Designing a minibinder for a Rothia nasisuis pentapeptide repeat protein

The target is a pentapeptide repeat-containing protein from Rothia nasisuis, or possibly one domain of it.

Target sequence: AYLVGADLAGAGLQGAHLEGANLGGAHLEGAQLVGADLAGANLGGAHLERAYLAAANLEEADLEGAHLERAYLWDVHLEGANLMDARLDKASFFDEFEENPQNPEVRGRIIDQLKASAILPAEDELLKAEGFDQTLVDEIIQAHKEEQAGKEE

Starting binder sequence: SDLPDELKKIQDSLSPEERLEIAEELLGIINEMAEGLTRKERAQFTQALGGIKEVRENNTLEAFKNMVDGLENAEEELAQ

Predicted complex (target, then binder):
């Protein structure tokens, strides 16, 4: 679908089939995208502040420059996603009500999600995500480097 | 359940204190329900939980309505 710049703030899109959609610059603030299929979508510069993206499929999605501040991103699928310049202030990659980000299993899941991306957010943006400390961010960056090195071999 | 429908009937008349009290009660209910849910099922409550967070941080009627809508959406998804 061609939805560049569309106003979809607060839209009810749970489980929506949006594979390959062109949503560049779209307004998706607070959108309900739990479990949505956004594989290969263009979300460059999209406004996803406070969006509910838990369990969404973002494989191969272009999220360059996306505004993900306060977004709910736990269990998202980010394999091959481009997160260059994505904004992550208080974005949440874990269930804040049931999970402790100091728990090694929780931290391991976060690392696994982000290492699979094609391009990580900047280190200083990763440090802004909810519950991320320097140790976790260092581990994400190292795991991503190792993942990329394996692909080049 | 009929809780989302009941809350919709009264939400416009609730004081801010009442909105916060209900949000805290709903959090307790969701936490108890989560003990029996898979991670995929729990994800369906993300909107309700986000609404509770917003009521705690900025207790507006809009935040409360988002919470109630989130509970309704979660119950609809889990019934399928």
């Amino acid at each position: 679908a061609y939805l560049v710049g569309a106003d979809l703030a607060g839209a009810g899109l749970q489980g929506a089939h949006l594979e390959g959609a062109n949503l560049g610059g779209a307004h998706l603030e607070g959108a309900q995208l739990v479990g949505a299929d956004l594989a290969g979508a263009n979300l460059g510069g999209a406004h996803l502040e406070r969006a509910y993206l838990a369990a969404a499929n973002l494989e191969e999605a272009d999220l360059e420059g996306a505004h993900l501040e306060r977004a709910y991103l736990w269990d998202v699928h980010l394999e091959g996603a481009n997160l260059m310049d994505a904004r992550l202030d208080k974005a949440s990659f874990f269930d804040e009500f049931e999970e402790n980000p100091q728990n090694p299993e929780v931290r391991g899941r976060i690392i696994d999600q982000l290492k699979a991306s094609a391009i990580l957010p900047a280190e200083d943006e990763l440090l802004k995500a909810e519950g991320f400390d320097q140790t976790l961010v260092d581990e994400i960056i190292q795991a991503h480097k190792e993942e990329q090195a394996g692909k080049e071999e | 359940s009929d809780l989302p429908d009941e809350l919709k009937k009264i939400q416009d008349s609730l004081s801010p204190e009442e909105r916060l009290e209900i949000a805290e009660e709903l959090l307790g209910i969701i936490n108890e329900m989560a003990e029996g849910l898979t991670r995929k099922e729990r994800a369906q409550f993300t909107q309700a939980l986000g609404g509770i967070k917003e009521v705690r941080e900025n207790n507006t009627l809009e935040a409360f309505k988002n919470m109630v809508d989130g509970l309704e959406n979660a119950e609809e998804e889990l019934a399928q």

Every structure and outcome here is a model's prediction, and none comes from an experiment.

Would the Leu27Phe variant be predicted to bind the target less well than the baseline, which is the starting design?

Result: Yes, less well. Leu27, in the binder's second helix, rests against the target's Phe97. Phenylalanine keeps the position hydrophobic but is larger and more rigid, so it may not fit. The variant cannot be placed reliably on the target, which leaves that explanation a guess.

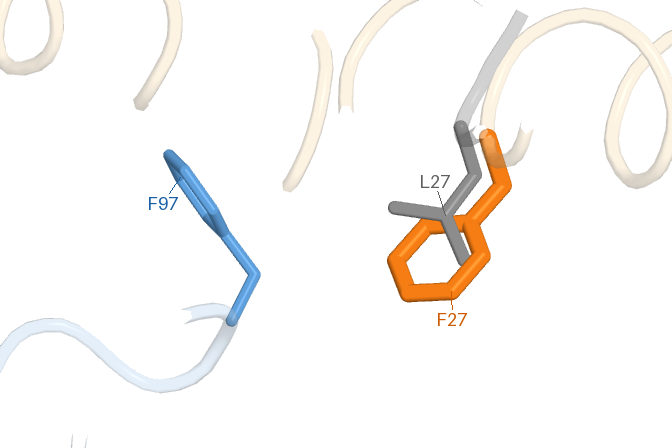
Leu27Phe beside the target's Phe97, with the old side chain gray, the new one orange and the target's residues blue. Dashes in these pictures mark polar contacts in a single prediction; the text counts only contacts that most of the models share.

Relative to the baseline, would Arg42Ile/Asn73Thr be expected to raise or lower binding?

Result: Lower it, most likely. Arg42, in the binder's third helix, forms a salt bridge with the target's Asp95 and touches its Glu98. Asn73, in the fourth helix, hydrogen-bonds to the target's Gln32. Isoleucine cannot pair with an acid, and threonine has less reach than asparagine. No dependable bound structure emerges, and either swap could be responsible.

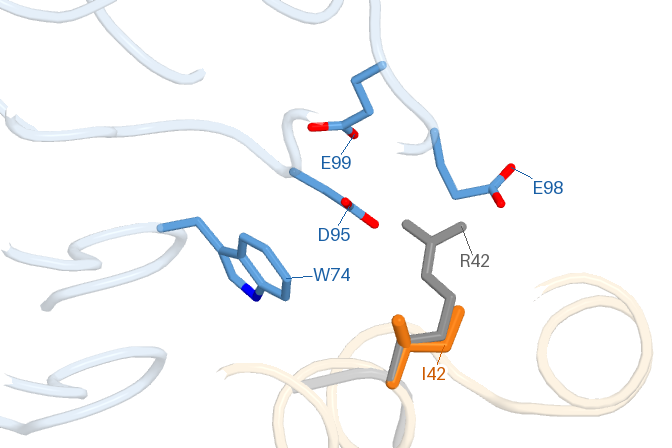
Arg42Ile with the target's Trp74, Asp95, Glu98 and Glu99.

True or false: would Gln47Glu/Leu49Tyr be predicted to cost the binder some of its binding?

Result: True, binding is predicted to fall. Both positions lie in the binder's third helix, Gln47 against the target's Gln32 and Tyr52, and Leu49 against its Phe97. The swaps bring negative charge to an acid-rich target and put a bulky ring beside Phe97. Either might be unwelcome, but the variant's placement is too uncertain to say.

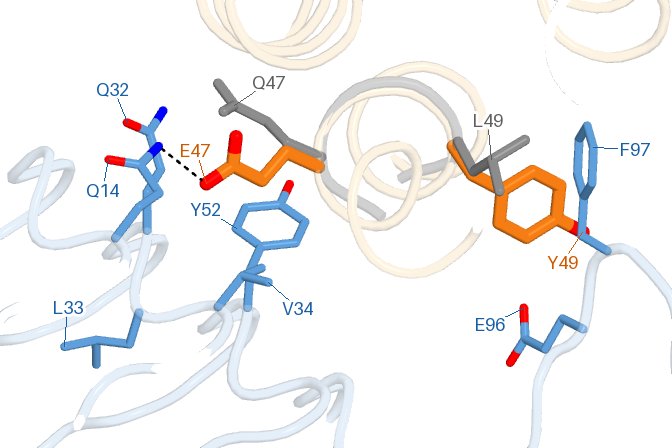
Gln47Glu/Leu49Tyr with target residues including Gln32, Tyr52, Glu96 and Phe97.

What is the expected binding outcome of Leu49Pro relative to the baseline?

Result: Likely impaired. Proline removes the leucine that meets the target's Phe97, and it lacks the backbone NH needed for helical hydrogen bonding. It plausibly distorts the binder's third helix, which carries much of the interface, although there is no trustworthy complex to check.

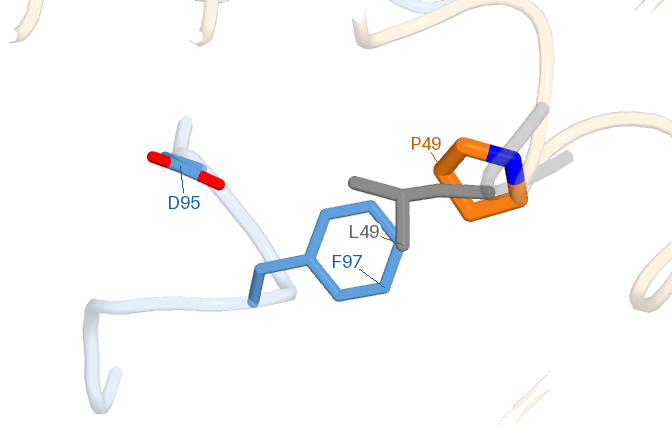
Leu49Pro near the target's Asp95 and Phe97.

Is Gln47Lys/Leu49Lys bad news for predicted binding?

Result: No, good news: predicted binding rises sharply. The binder's Lys47 lies against the target's Gln32 and Tyr52, as glutamine did. Lys49 keeps the contact with the target's Phe97, reaches its Trp74, and forms salt bridges with its Asp95 and Glu98. Lysine seems suited to this spot because its hydrocarbon stem can lie along rings while its charged tip meets acids.

Elsewhere, the binder's Thr46 now packs against the target's Trp74 while Arg39 and Ala43 leave it. The binder's Ile52 gains the target's Phe97, and Asn66 loses its hydrogen bond to the target's Tyr52. The new salt bridges point to Lys49, but neither swap is tested alone. Both enter the baseline.

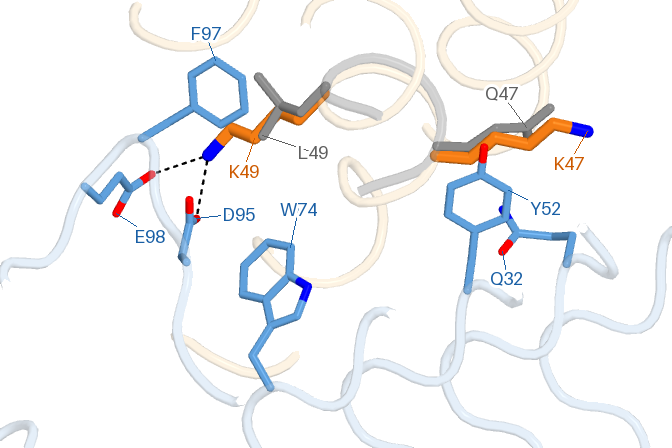
Gln47Lys/Leu49Lys with the target's Gln32, Tyr52, Trp74, Asp95, Phe97 and Glu98.

Would the Leu14Ala variant be predicted to bind less well than the new baseline?

Result: No, about as well. Position 14 sits in a binder loop, and neither leucine nor alanine makes lasting contact with the target, which probably explains the indifference. The baseline keeps leucine.

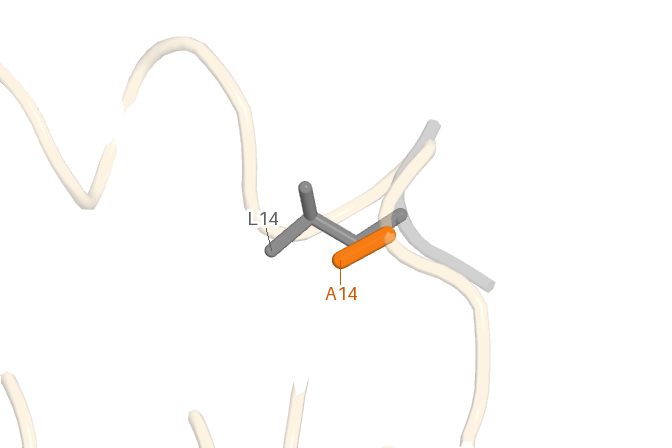
Leu14Ala, with no target residue close enough to be drawn.

Would Arg39Tyr/Thr46Leu be expected to raise or lower binding?

Result: Lower it greatly, most likely. Arg39, in the binder's third helix, forms salt bridges with the target's Asp75 and Glu99, despite lying against the like-charged Arg109. Tyrosine touches the target's Trp74 and Asp75 but gives up those bridges. Further along the helix, Leu46 meets the same target residues as threonine: Tyr52, Ala54, Tyr72 and Trp74.

The binder's Ile52 also loses the target's Phe97, while Asn73 regains a hydrogen bond to the target's Gln32. Lost charge pairing is the likeliest cause, though leucine could also be too large for its site.

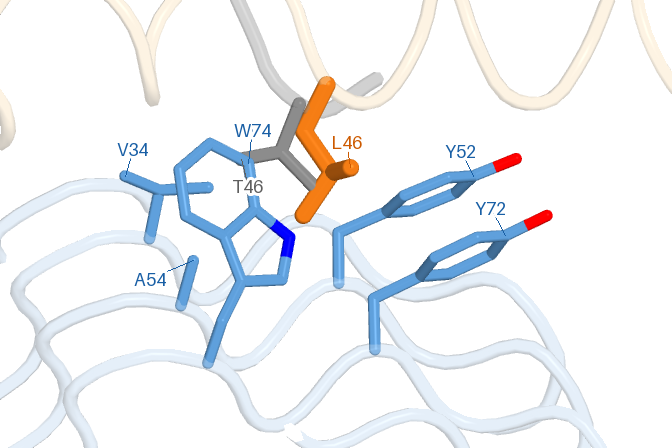
Thr46Leu among the target's Val34, Tyr52, Ala54, Tyr72 and Trp74.

True or false: would Arg39Ser/Lys53Glu be predicted to cost the binder some of its binding?

Result: True, the predicted loss is large. Serine at binder position 39 is too short and neutral to replace the salt bridges to the target's Asp75 and Glu99. Lys53, also in the third helix, pairs with the target's Glu96, which glutamate would be expected to repel. The variant finds no convincing position on the target, and the two effects cannot be separated.

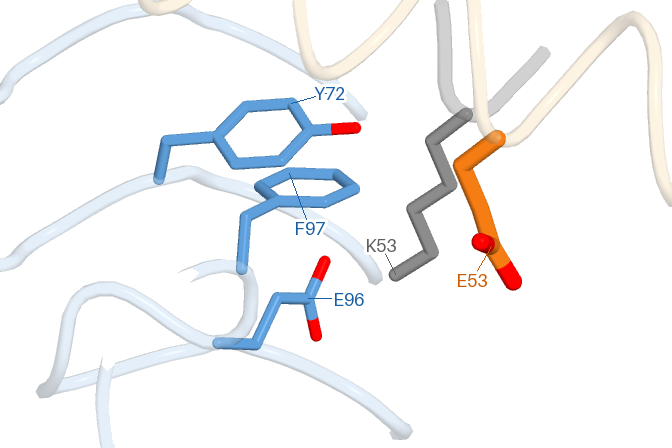
Lys53Glu with the target's Tyr72, Glu96 and Phe97.

What is the expected binding outcome of Lys53Tyr relative to the baseline?

Result: Likely much impaired. Here the binder's Lys53 changes alone, to a neutral ring, and the complex again becomes uncertain. This suggests that the salt bridge to the target's Glu96 matters even when nothing repulsive replaces it, though tyrosine's bulk may contribute.

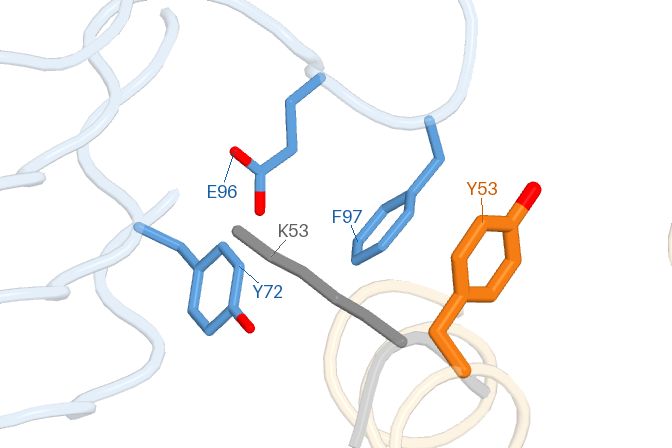
Lys53Tyr with the target's Tyr72, Glu96 and Phe97.

Is Asn73Asp bad news for predicted binding?

Result: No, predicted binding rises. In the current baseline, Asn73 of the binder's fourth helix only grazes the target's Gln14 and Gln32. Aspartate hydrogen-bonds to Gln32. It is nearly the same size as asparagine, but its carboxylate is a stronger acceptor for a glutamine's amide hydrogens, which may explain the gain. Asp73 joins the baseline.

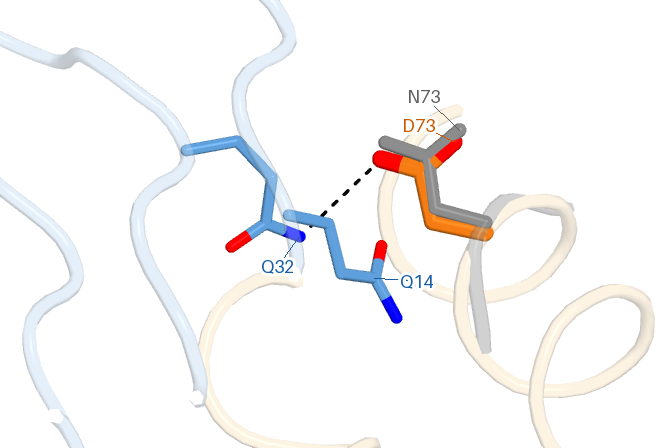
Asn73Asp with the target's Gln14 and Gln32.

Would the Asn31Arg variant be predicted to bind less well than this baseline?

Result: No, it is predicted to bind better. Asn31, in the binder's second helix, scarcely reaches the target's Glu98. The longer arginine lies along Glu98, forms a salt bridge with it and hydrogen-bonds to the backbone of the target's Phe97. Reach and positive charge probably both help.

The binder's Arg42 gives up its own bridge to Glu98, but Arg39 settles against the target's Asp75 and Glu57 pairs with the target's Arg70. Arg31 is carried forward.

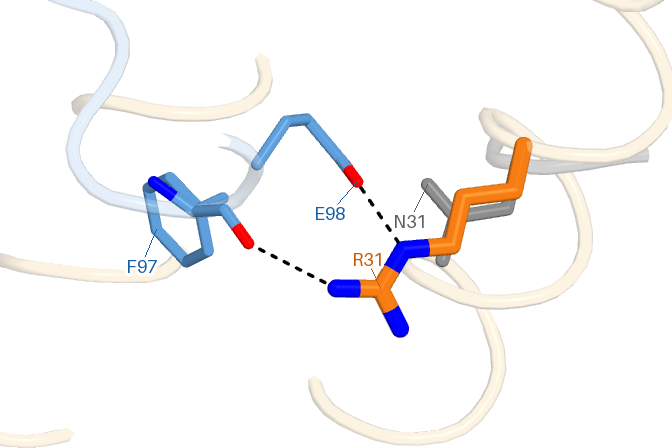
Asn31Arg with the target's Phe97 and Glu98.

Would Lys49Trp be expected to raise or lower binding?

Result: Lower it greatly, most likely. Tryptophan at binder position 49 still touches the target's Phe97, but loses Trp74 and the salt bridges to Asp95 and Glu98. The binder's Arg31, Arg39 and Thr46 lose packing against the target's Glu98, Asp75 and Trp74, respectively.

New contacts, from the binder's Arg39 and Ala43 to the target's Trp74 and from Glu77 to the target's Gln14, evidently do not compensate. This site appears to want a slender cation more than additional hydrophobic surface.

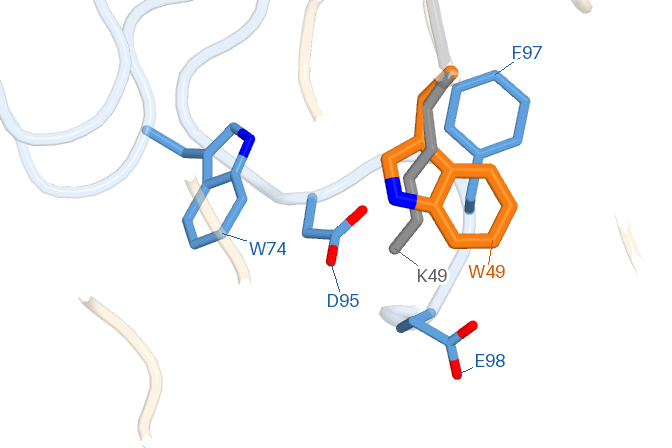
Lys49Trp with the target's Trp74, Asp95, Phe97 and Glu98.

True or false: would Lys53Asp be predicted to cost the binder some of its binding?

Result: True, much predicted binding is lost. The binder's Lys53 now touches the target's Phe97 and pairs with its Glu96, while sitting near its Arg70. An acid might seem a good partner for that arginine, yet aspartate yields no reliable complex. Together with the glutamate and tyrosine variants, this suggests that pairing with Glu96 outweighs any repulsion from Arg70.

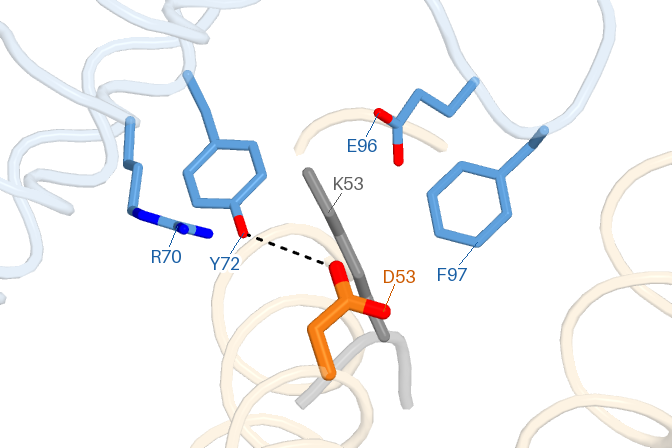
Lys53Asp with the target's Arg70, Tyr72, Glu96 and Phe97.

What is the expected binding outcome of Gly50Val/Asp73Thr relative to the baseline?

Result: Likely much impaired. Gly50, in the binder's third helix, only brushes the target's Tyr52 and Tyr72, whereas valine presses against both. Thr73 touches the target's Gln14 but lacks aspartate's hydrogen bond to Gln32.

The binder's Ala43 gains the target's Ala54, while Arg39 loses its packing against the target's Asp75 and Glu57 its bridge to the target's Arg70. Crowding at position 50, the missing hydrogen bond or both could be responsible.

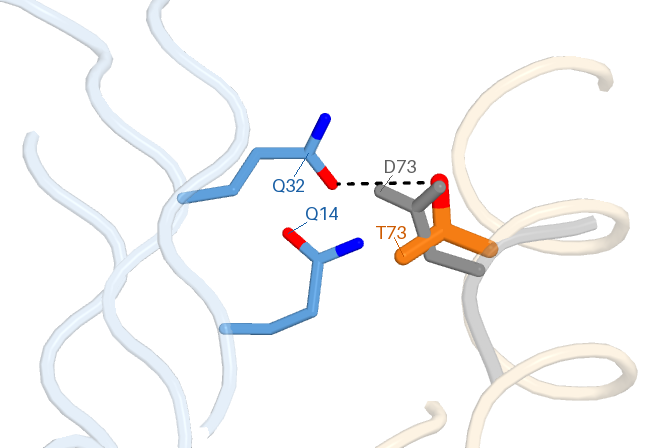
Asp73Thr with the target's Gln14 and Gln32.

Is Ala74Leu bad news for predicted binding?

Result: Yes, predicted binding suffers badly. Ala74, in the binder's fourth helix, has no persistent contact with the target, and the leucine variant cannot be positioned with confidence. The contacts do not explain this loss, though a larger side chain might disturb the binder's own packing.

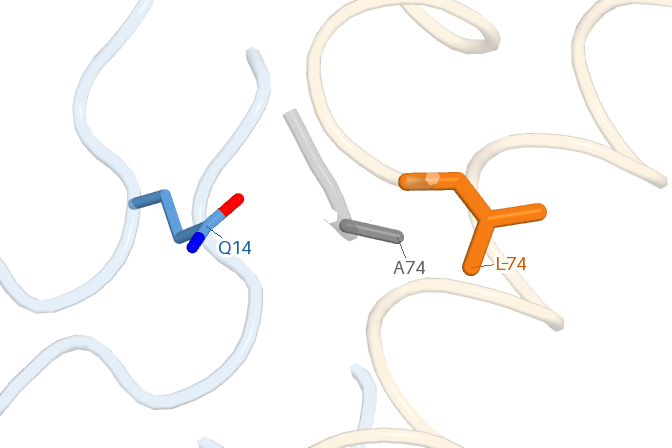
Ala74Leu near the target's Gln14.

Would the Gly50Leu variant be predicted to bind less well than the baseline?

Result: Yes, far less well. Like valine, leucine at binder position 50 makes fuller contact with the target's Tyr52 and Tyr72. However, the binder's Arg31 loses its hydrogen bond to the target's Phe97 backbone and its packing along Glu98, and Thr46 leaves the target's Trp74.

The binder's Arg39 and Ala43 meet Trp74 instead, and Gln44 meets the target's Val34. This rearrangement suggests that glycine lets the helix sit close, and that a bulky side chain wedges it out of position.

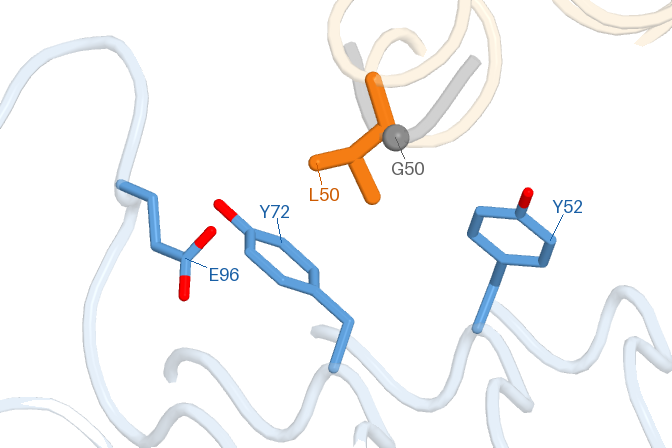
Gly50Leu with the target's Tyr52, Tyr72 and Glu96.

Would Asp73Glu be expected to raise or lower binding?

Result: Neither; it would likely leave binding about unchanged. The binder's Glu73 keeps the hydrogen bond to the target's Gln32, and Asn66 regains one to the target's Tyr52 without clear benefit. The carboxylate seems to matter more than its exact reach. The baseline keeps aspartate.

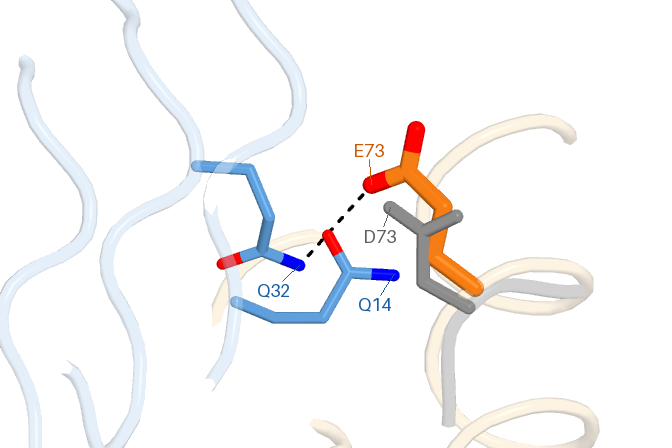
Asp73Glu with the target's Gln14 and Gln32.

True or false: would Ala43Ser be predicted to cost the binder some of its binding?

Result: False; predicted binding is retained. At position 43 of the binder's third helix, alanine and serine both just skim the target's Val34, Ala54 and Ala55. The hydroxyl finds no partner but appears small enough to be tolerated. Alanine stays.

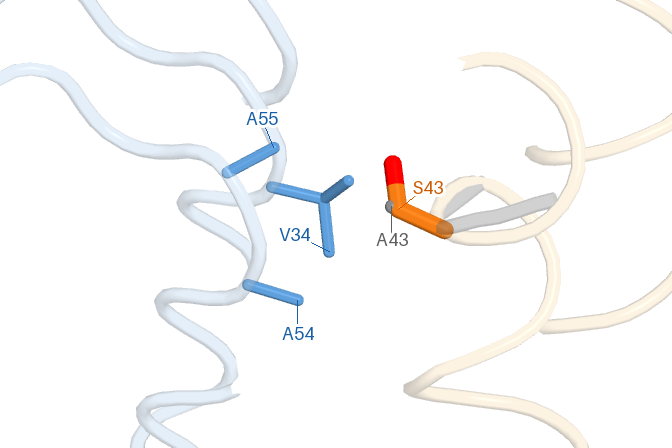
Ala43Ser with the target's Val34, Ala54 and Ala55.

The best design overall carries Asn31Arg/Gln47Lys/Leu49Lys/Asn73Asp. It is predicted to bind far better than the starting design, and its interface is modelled with confidence.

Final binder sequence: SDLPDELKKIQDSLSPEERLEIAEELLGIIREMAEGLTRKERAQFTKAKGGIKEVRENNTLEAFKNMVDGLEDAEEELAQ

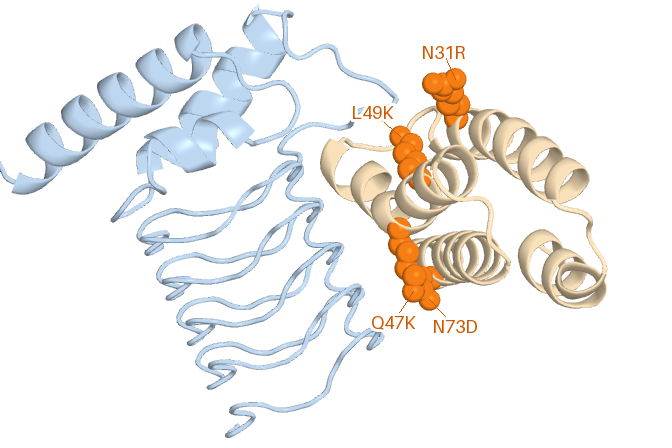
The whole final complex, with the target pale blue, the binder pale orange and the side chains that differ from the start as orange spheres.

Against this target, the predictions favor long, positively charged side chains facing the acidic loops. The binder's Arg31 pairs with the target's Glu98, Lys49 with Asp95 and Glu98, Lys53 with Glu96, and Arg39 with Asp75 and Glu99. The evidence is most direct at positions 31, 49 and 53, since Arg39 changes only alongside other swaps.

The target's aromatic residues appear to prefer modest or flexible partners. Its Phe97 is met by the binder's Leu27, Ile52, Lys49 and Lys53. Its Tyr52, Tyr72 and Trp74 surround the binder's Thr46, with Lys47 against Tyr52 and Gly50 allowing a close approach. Opposite the target's Gln32, the predictions favor an acid at binder position 73, either aspartate or glutamate.

The predictions argue against aromatic rings at binder positions 27, 49 and 53, an acid at 53, proline at 49, and added bulk at 50 or 74. They also suggest keeping the charge at 39.